# Mutating an antibody Fv against a phage glutaredoxin domain

The surface this antibody covers is a largely helical face of a glutaredoxin domain-containing protein from an unclassified Caudoviricetes phage. It runs from an acidic loop along a helix bearing both charged and hydrophobic side chains.

Target sequence: MIQIYGIDDCRWCEKTKVLLDTAGKEYSYTQIEDANKQAFMDGFQLVYPDSPRTFPRVTVVVQDPEKFEPVVKLIGGFDEILEEVLHERV

Starting Fv: VH: EVQLVESGGGLVQPGRSLKLSCLASGSTFIFLETKWIRQAPGKGLEWVASISLTGSKSYYADTVKGRFTISRDNARNTLYLQMTSLRSEDTALYYCAAAGFDDDGGAFEFWGPGTVVTVSS VL: EIVLTQSPTTMAASPGEKVTLNCLASSSVSYITWYQQKSGASPKLWIYGTSNLASGVPNRFSGSGSGTSYSLAISSMEAEDVATYYCLHDEYIKSFTFGAGTKLELK

Co-folded model of the target and the binder:
């Protein structure tokens, strides 16, 4: 399951949704309200310390063969998910 | 190569309606950020309306708000402008403009030749 | 709402002269885009992101500025540069504001 975190009136957030829709990929979209952006990014960076504080943020649930459980992987923003779609890794 | 062709312009009386079309080719249309821009005779460029790639949100210049409706049909590669309650000050050449999927804001490199709307009493 | 004021309204320059066209924003913006329009033609993207030349734009053109003050410059005027130049501010989907234009003529 692909998860997009976005904000209102965001060019790259919409392009990310259009990319995934066109590629036939299922995803969930969560819009972060302006008042919550800083708190969201503080929490996001606790899990992903090296992530930029930019939108969109895209994650995917993958199977980890070593853990025998699904894990959530950070993909990145638009450029990173575009790369994953083009190389059929998602 | 992206090509845009506007149509639907004409001579109409004030208070009437027109629907403009812009047919896009040379790229997948849903990837094109599109706008309507107009230019009155001898005057500068004026933004009219914008629409999101999916068509879910639209925005308008104050001069046309409530009278004009922008829409897009991504299956038919066409952008529309429904104009109602036309006024003489709506007389202009109406351009369809587009930016590529990778382009930054304001980088509208594709323009049609425009379609003329004349509103005359 | 951002208002862009272009100056001068009209400018004439001789071949070889330096030309500077100004665009003043009513409040700070992150970047300005420039379009060239020749008489009877559709506008052409000329400079984007304040300082990047669009494809096919001669190197004698440059863009600069920050905050509220932006400019387009031509290091050496040529006859083919006769056109009207518009600056633009884009605030994704919500706002797309043109200046009134500067008409550049050959002296």
């Amino acid at each position: 399951m692909i998860q997009i975190y976005g904000i209102d009136d965001c060019r790259w957030c919409e392009k990310t949704k259009v990319l995934l829709d066109t590629a036939g990929k299922e995803y969930s979209y969560t819009q972060i309200e302006d008042a919550n952006k800083q708190a969201f990014m503080d929490g996001f960076q606790l899990v992903y310390p090296d992530s930029p504080r930019t939108f969109p943020r895209v994650t995917v649930v993958v199977q980890d063969p070593e853990k025998f459980e699904p894990v959530v992987k950070l993909i990145g923003g638009f450029d990173e998910i575009l790369e994953e779609v083009l190389h059929e890794r998602v | 190569e992206v090509q845009l062709v506007e149509s639907g312009g004409g001579l109409v009386q004030p208070g009437r309606s027109l629907k403009l079309s812009c047919l896009a080719s040379g790229s997948t249309f849903i990837f094109l950020e599109t706008k309507w821009i107009r230019q009155a005779p001898g005057k500068g460029l004026e933004w009219v309306a914008s629409i999101s790639l999916t068509g879910s949100k639209s925005y308008y210049a104050d001069t046309v708000k409530g009278r004009f409706t922008i829409s897009r049909d991504n299956a038919r590669n066409t952008l529309y402008l429904q104009m109602t309650s036309l006024r003489s000050e709506d007389t202009a050449l109406y351009y369809c403009a587009a930016a590529g999927f990778d382009d930054d804001g304001g980088a509208f490199e594709f323009w049609g030749p425009g379609t003329v709307v004349t509103v005359s009493s | 709402e951002i208002v862009l004021t272009q100056s001068p309204t009209t400018m004439a320059a001789s071949p070889g002269e330096k030309v500077t066209l100004n665009c003043l924003a009513s409040s700070s913006v992150s970047y300005i885009t420039w379009y060239q329009q020749k008489s009877g033609a559709s506008p052409k993207l000329w400079i984007y992101g304040t300082s990047n030349l669009a494809s096919g734009v001669p190197n004698r053109f440059s863009g600069s500025g920050s905050g509220t003050s932006y400019s387009l410059a031509i290091s050496s005027m040529e006859a083919e540069d006769v056109a009207t130049y518009y600056c633009l501010h884009d605030e994704y989907i919500k706002s797309f504001t043109f200046g009134a234009g500067t008409k550049l003529e050959l002296k």

Binder residues are marked HC (heavy chain) or LC (light chain), and unmarked residues belong to the target. Numbering is sequential along each chain. All complexes here are computed models, and all outcomes are predictions rather than measurements. Each step mutates the parent, the best design so far.

## Step 1: HC D103E

HC Asp103, in CDR-H3, makes a backbone hydrogen bond with Lys15. With mutation D103E, predicted target binding is diminished, and the parent stays. The variant cannot be placed reliably, so why the longer acid hurts is unclear.

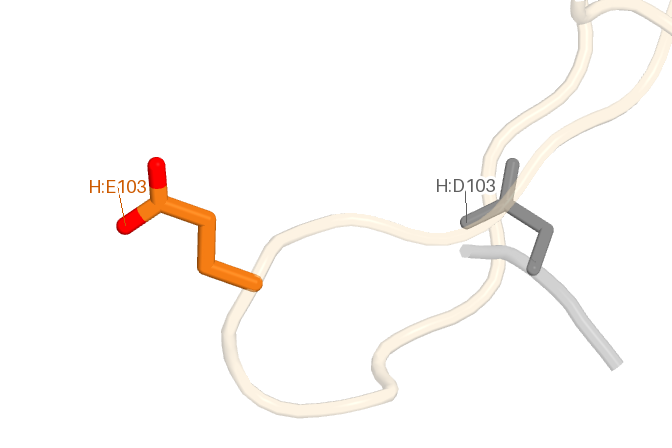
HC D103E on the parent's pose, with the old side chain gray, the new orange, and no target residue (otherwise blue) close enough to draw. Only one of the repeated predictions is pictured each time, with dashes for its possible hydrogen bonds; some don't hold up in repeat predictions, and the text doesn't count them.

## Step 2: LC I93K

LC Ile93, in CDR-L3, only grazes Asp9. The predicted grip of the I93K variant loosens sharply, and it is dropped. No dependable pose emerges. Evidently a nearby acid does not guarantee that lysine will help.

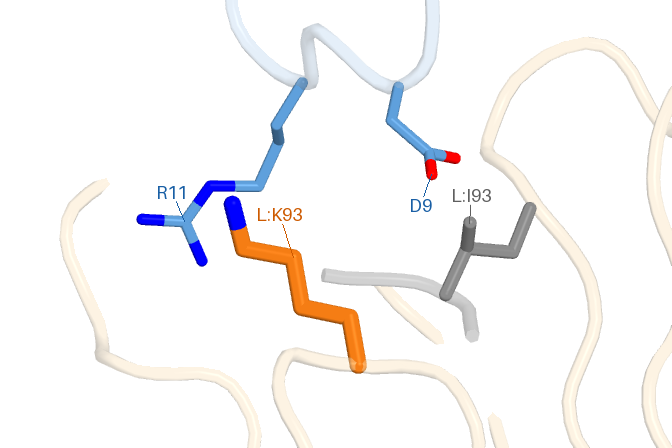
LC I93K with Asp9 and Arg11.

## Step 3: HC L53F and D103Q

HC Leu53, in CDR-H2, lies against Glu14, Lys15 and Val18, with a backbone hydrogen bond to Glu14. HC Asp103 bonds to Lys15. The variant is predicted to bind better and becomes the parent.

Both replacements keep those contacts, while HC Ser52 loses its hydrogen bond to Glu14. The contacts do not explain the gain, and neither mutation can claim it alone.

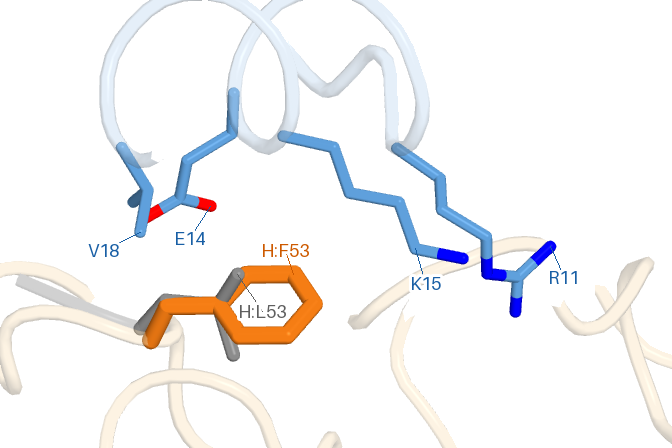
HC L53F with Arg11, Glu14, Lys15 and Val18.

## Step 4: HC F31H and Y59F

HC Phe31, in CDR-H1, covers Val18 and Thr22, and HC Tyr59 rests on Asp9 and hydrogen-bonds to it. Predicted binding is greatly diminished, so the pair is discarded. The pose is uncertain, but either a more polar ring over Val18 or the missing tyrosine hydroxyl could be responsible.

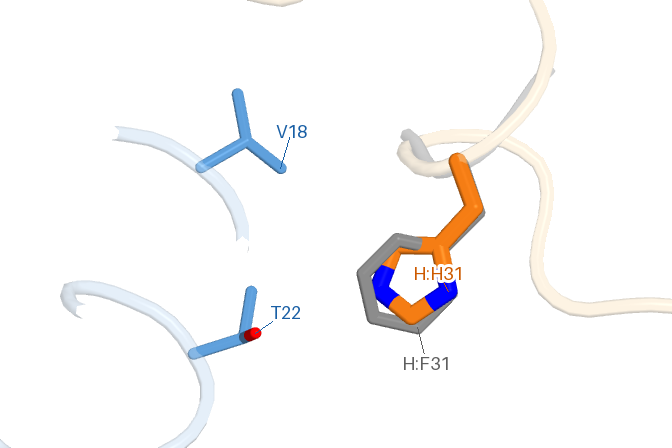
HC F31H on the parent's pose, with Val18 and Thr22.

## Step 5: HC F53L and T54R

HC Phe53 sits on Glu14, Lys15 and Val18, while HC Thr54 just brushes Glu14 and Val18. The modelled grip tightens, and this variant becomes the parent.

The restored HC Leu53 keeps the packing. HC Arg54 takes up a backbone hydrogen bond to Glu14, forms salt bridges with Glu14 and Asp21, and lies along Lys17 and Val18. Its reach plausibly outweighs the like charge of Lys17, though it is not tested alone here. Meanwhile, LC Tyr92 loses its hydrogen bond to Glu14, and LC Lys94 its salt bridge to Asp9.

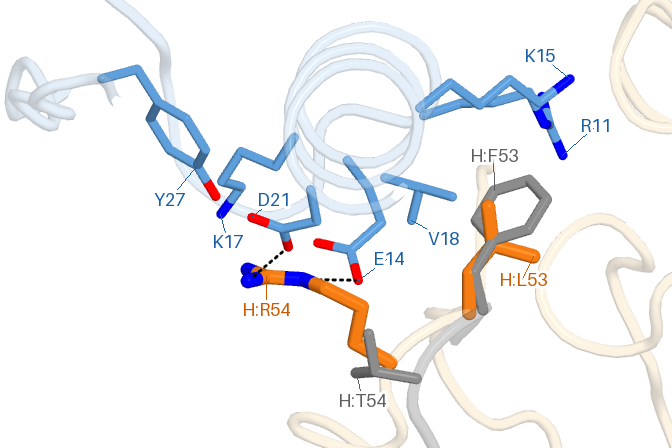
HC F53L and T54R with Glu14, Lys15, Lys17, Val18 and Asp21.

## Step 6: HC S52R and D102S

HC Ser52 lightly touches Glu14, and HC Asp102 skims Trp12 and Lys15. The variant is predicted to bind far worse and is set aside. It has no trustworthy pose. Arginine may be too bulky at HC 52, but the two effects cannot be separated.

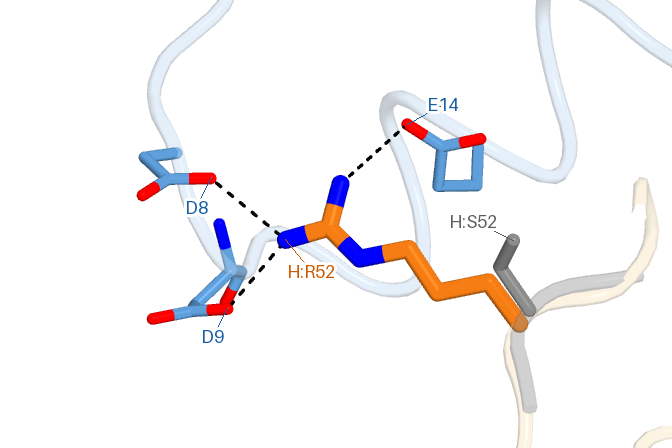
HC S52R with Asp8, Asp9 and Glu14.

## Step 7: LC Y92K

LC Tyr92 lies across Asp9, Cys10 and Arg11. With Y92K, computed binding is strongly diminished, and the parent stands. The model settles on no clear pose. Lysine probably cannot replace the ring's broad surface, and it may repel Arg11.

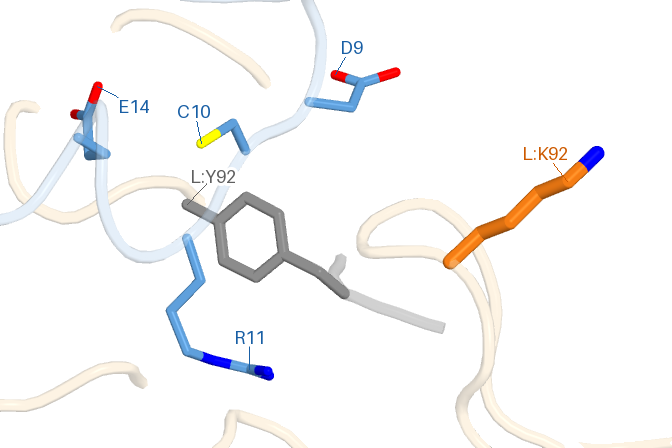
LC Y92K on the parent's pose, with Asp9, Cys10, Arg11 and Glu14.

## Step 8: HC G105S

HC Gly105 makes only glancing contact with Arg11. The predicted grip of the G105S variant loosens, and glycine is retained.

Serine adds no direct contact. HC Gln103 shifts its backbone bond from Lys15 to Arg11, HC Leu53 leaves Lys15, and LC Asp90 loses its salt bridge to Arg11. The loop may need glycine's flexibility to sit well.

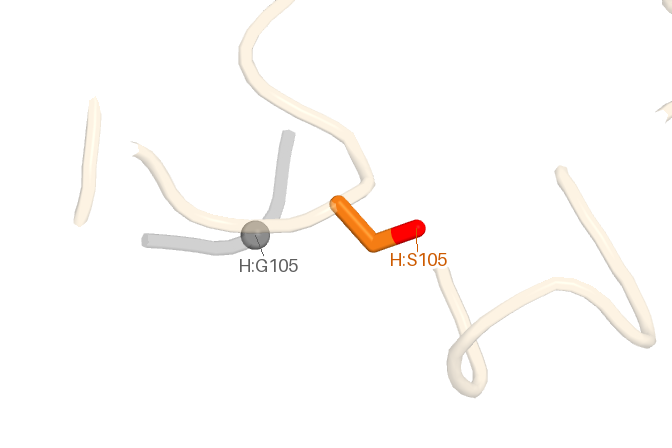
HC G105S, with the parent laid onto the new pose and no target residue near enough to draw.

## Step 9: HC R54S and Y59K

HC Arg54 bridges Glu14 and Asp21, and HC Tyr59 holds Asp9. The variant is expected to bind worse and is not kept.

HC Ser54 hydrogen-bonds to Glu14 but lacks arginine's salt bridges and packing. HC Lys59 finds no steady partner, and LC Tyr92 slips off Asp9. HC Glu33 gains packing on Arg11 and Lys15 and a salt bridge to Lys15, apparently too little to compensate.

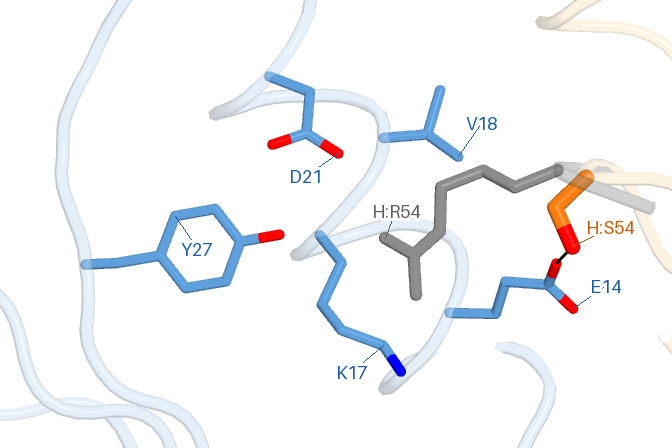
HC R54S with Glu14, Lys17, Val18 and Asp21.

## Step 10: HC F31H and LC I93H

HC Phe31 rests on Val18 and Thr22, and LC Ile93 is at the fringe of Asp9. Predicted binding is heavily diminished, and the parent remains. No reliable complex results. Both positions have featured in earlier losses, so either could be the cause.

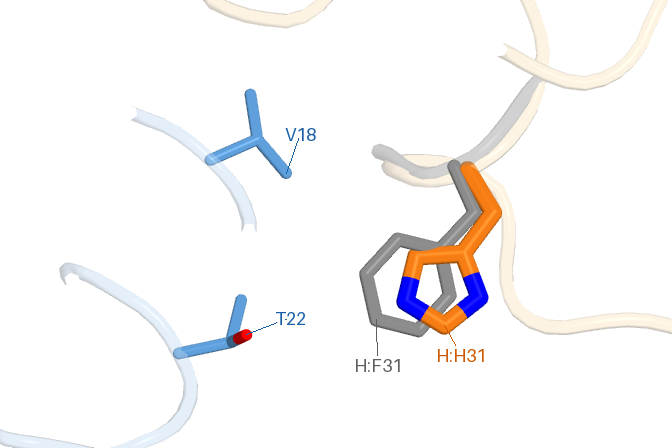
HC F31H on the parent's pose, with Val18 and Thr22.

## Step 11: HC S52N and LC K94R

HC Ser52 grazes Glu14, and LC Lys94 leans on Asp9 without a salt bridge. The computed grip tightens, making this the new parent.

HC Asn52 packs against Glu14 and hydrogen-bonds to it, and LC Arg94 restores the salt bridge to Asp9. HC Leu53 regains its backbone bond to Glu14, while HC Arg54 settles against Glu14 and releases Asp21. Each slightly longer side chain seems to reach its acid better, though their shares are unknown.

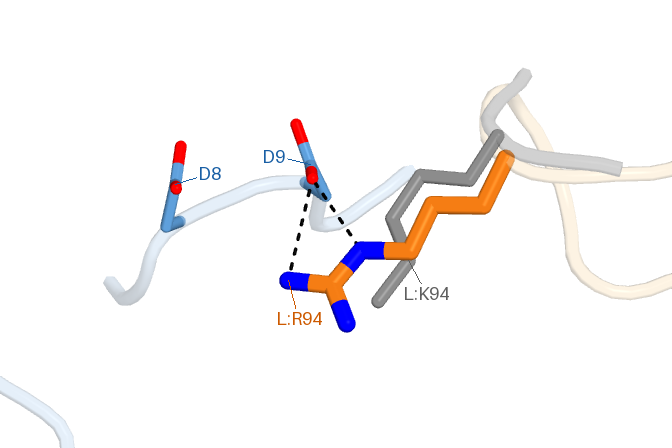
LC K94R with Asp8 and Asp9.

## Step 12: HC D102Y

HC Asp102 has only a faint contact with Trp12. The D102Y variant is predicted to bind better and is carried forward.

HC Tyr102 lies against Phe78 and Leu82, extending the hydrophobic contact of neighboring HC Phe101. This single mutation likely helps by covering nonpolar surface that a short acid leaves unused.

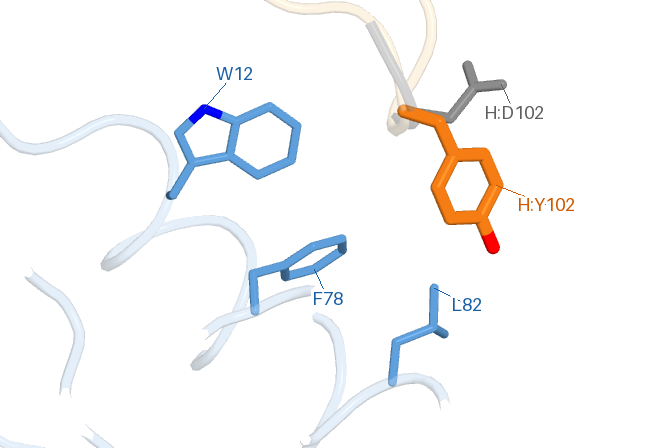
HC D102Y with Trp12, Phe78 and Leu82.

## Step 13: HC L53S and F101M

HC Leu53 covers Glu14, Lys15 and Val18. HC Phe101 nestles among Lys15, Val18, Leu19 and Phe78, with a backbone bond to Lys15. Modelled binding is severely diminished, and the pair is rejected. The pose is unresolved, but losing both a leucine and an aromatic ring probably weakens the central packing.

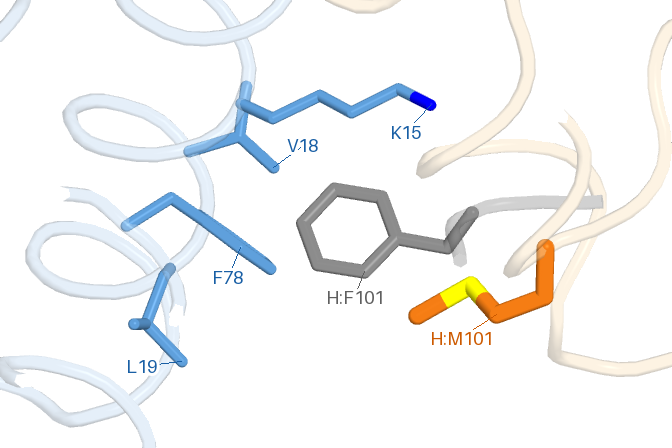
HC F101M on the parent's pose, with Lys15, Val18, Leu19 and Phe78.

## Step 14: HC F101L and Y102D

HC Phe101 and HC Tyr102 together span Lys15, Val18, Leu19, Phe78 and Leu82. The predicted grip loosens greatly, so both rings stay.

HC Leu101 keeps Lys15 and Phe78 but misses Val18 and Leu19, and HC Asp102 merely brushes Trp12. Undoing step 12 likely explains part of the loss, and leucine's smaller footprint may add to it.

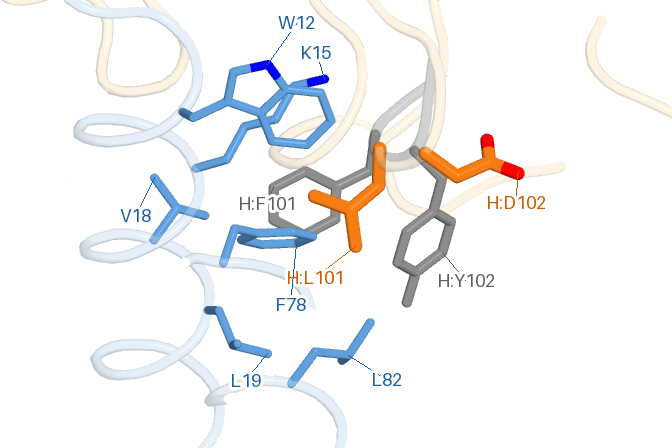
HC F101L and Y102D with Trp12, Lys15, Val18, Leu19, Phe78 and Leu82.

## Step 15: HC R54T and Y102D

HC Arg54 pairs with Glu14 and lies along Lys17 and Val18, while HC Tyr102 covers Phe78 and Leu82. The variant is predicted to bind far worse and is dropped.

HC Thr54 keeps only the backbone bond to Glu14, and HC Asp102 skims Trp12 and Lys15. LC Tyr92 regains its hydrogen bond to Glu14, seemingly a poor exchange for the lost salt bridge and packing.

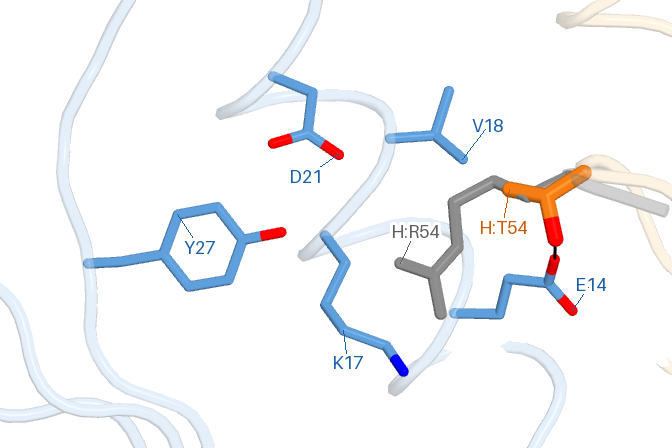
HC R54T with Glu14, Lys17, Val18 and Asp21.

## Step 16: HC D104S and LC D90E

Both aspartates form salt bridges with Arg11, and HC Asp104 also packs against and hydrogen-bonds to Trp12. Predicted binding is sharply diminished, and the parent holds. With no credible pose, we can only suspect that removing one acid and lengthening the other unsettles the pairing with Arg11.

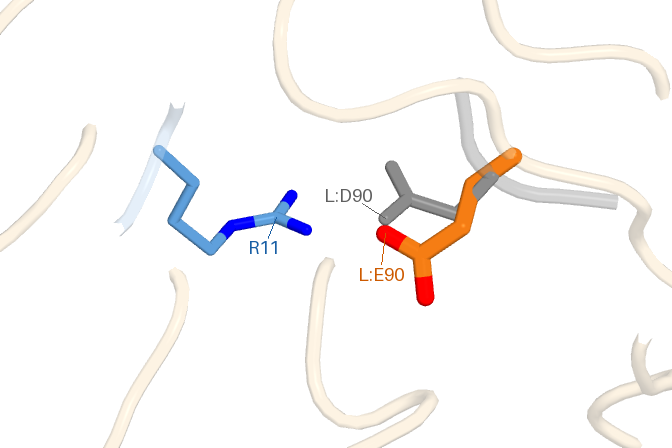
LC D90E on the parent's pose, with Arg11.

## Step 17: HC R54T

HC Arg54 again starts out paired with Glu14 and resting on Lys17 and Val18. The predicted grip of the R54T variant loosens, and arginine stays.

Threonine offers just a hydrogen bond to Glu14. This isolates arginine's benefit, which probably comes from its charge and length. The loss is smaller than in step 15, consistent with a separate contribution from HC Tyr102.

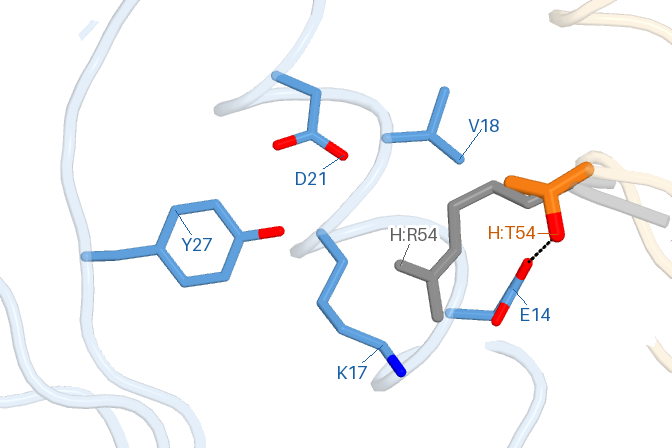
HC R54T with Glu14, Lys17, Val18 and Asp21.

## What this target wants

The best design comes from step 12 and carries HC S52N, T54R, D102Y and D103Q with LC K94R. It is predicted to bind far better than the starting Fv, with a confidently modelled interface.

Final Fv: VH: EVQLVESGGGLVQPGRSLKLSCLASGSTFIFLETKWIRQAPGKGLEWVASINLRGSKSYYADTVKGRFTISRDNARNTLYLQMTSLRSEDTALYYCAAAGFYQDGGAFEFWGPGTVVTVSS VL: EIVLTQSPTTMAASPGEKVTLNCLASSSVSYITWYQQKSGASPKLWIYGTSNLASGVPNRFSGSGSGTSYSLAISSMEAEDVATYYCLHDEYIRSFTFGAGTKLELK

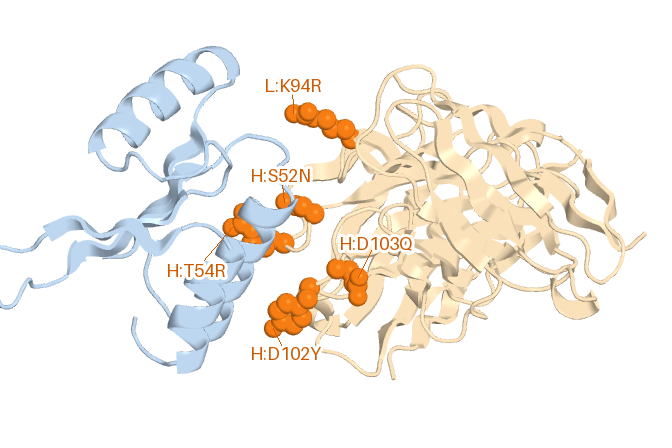
The final complex, with the target pale blue, the binder pale orange and the mutated side chains as orange spheres.

The predictions favor large hydrophobic side chains over the nonpolar patch: HC Phe31 on Val18 and Thr22, HC Leu53 on Val18, HC Phe101 on Val18, Leu19 and Phe78, and HC Tyr102 on Phe78 and Leu82.

Around that patch, they favor complementary polar groups. Glu14 takes HC Arg54 and HC Asn52. Arg11 takes the acids HC Glu33, HC Asp104 and LC Asp90. The acidic loop takes HC Lys57, HC Tyr59 and LC Arg94, with LC Tyr92 lying across it.

They disfavor lysine at LC 92 or 93, glutamate at HC 103, serine for HC Gly105, and short side chains at HC 54 or 102. Shrinking the hydrophobic contacts or altering the acids around Arg11 also looks costly, although much of that evidence comes from paired mutations.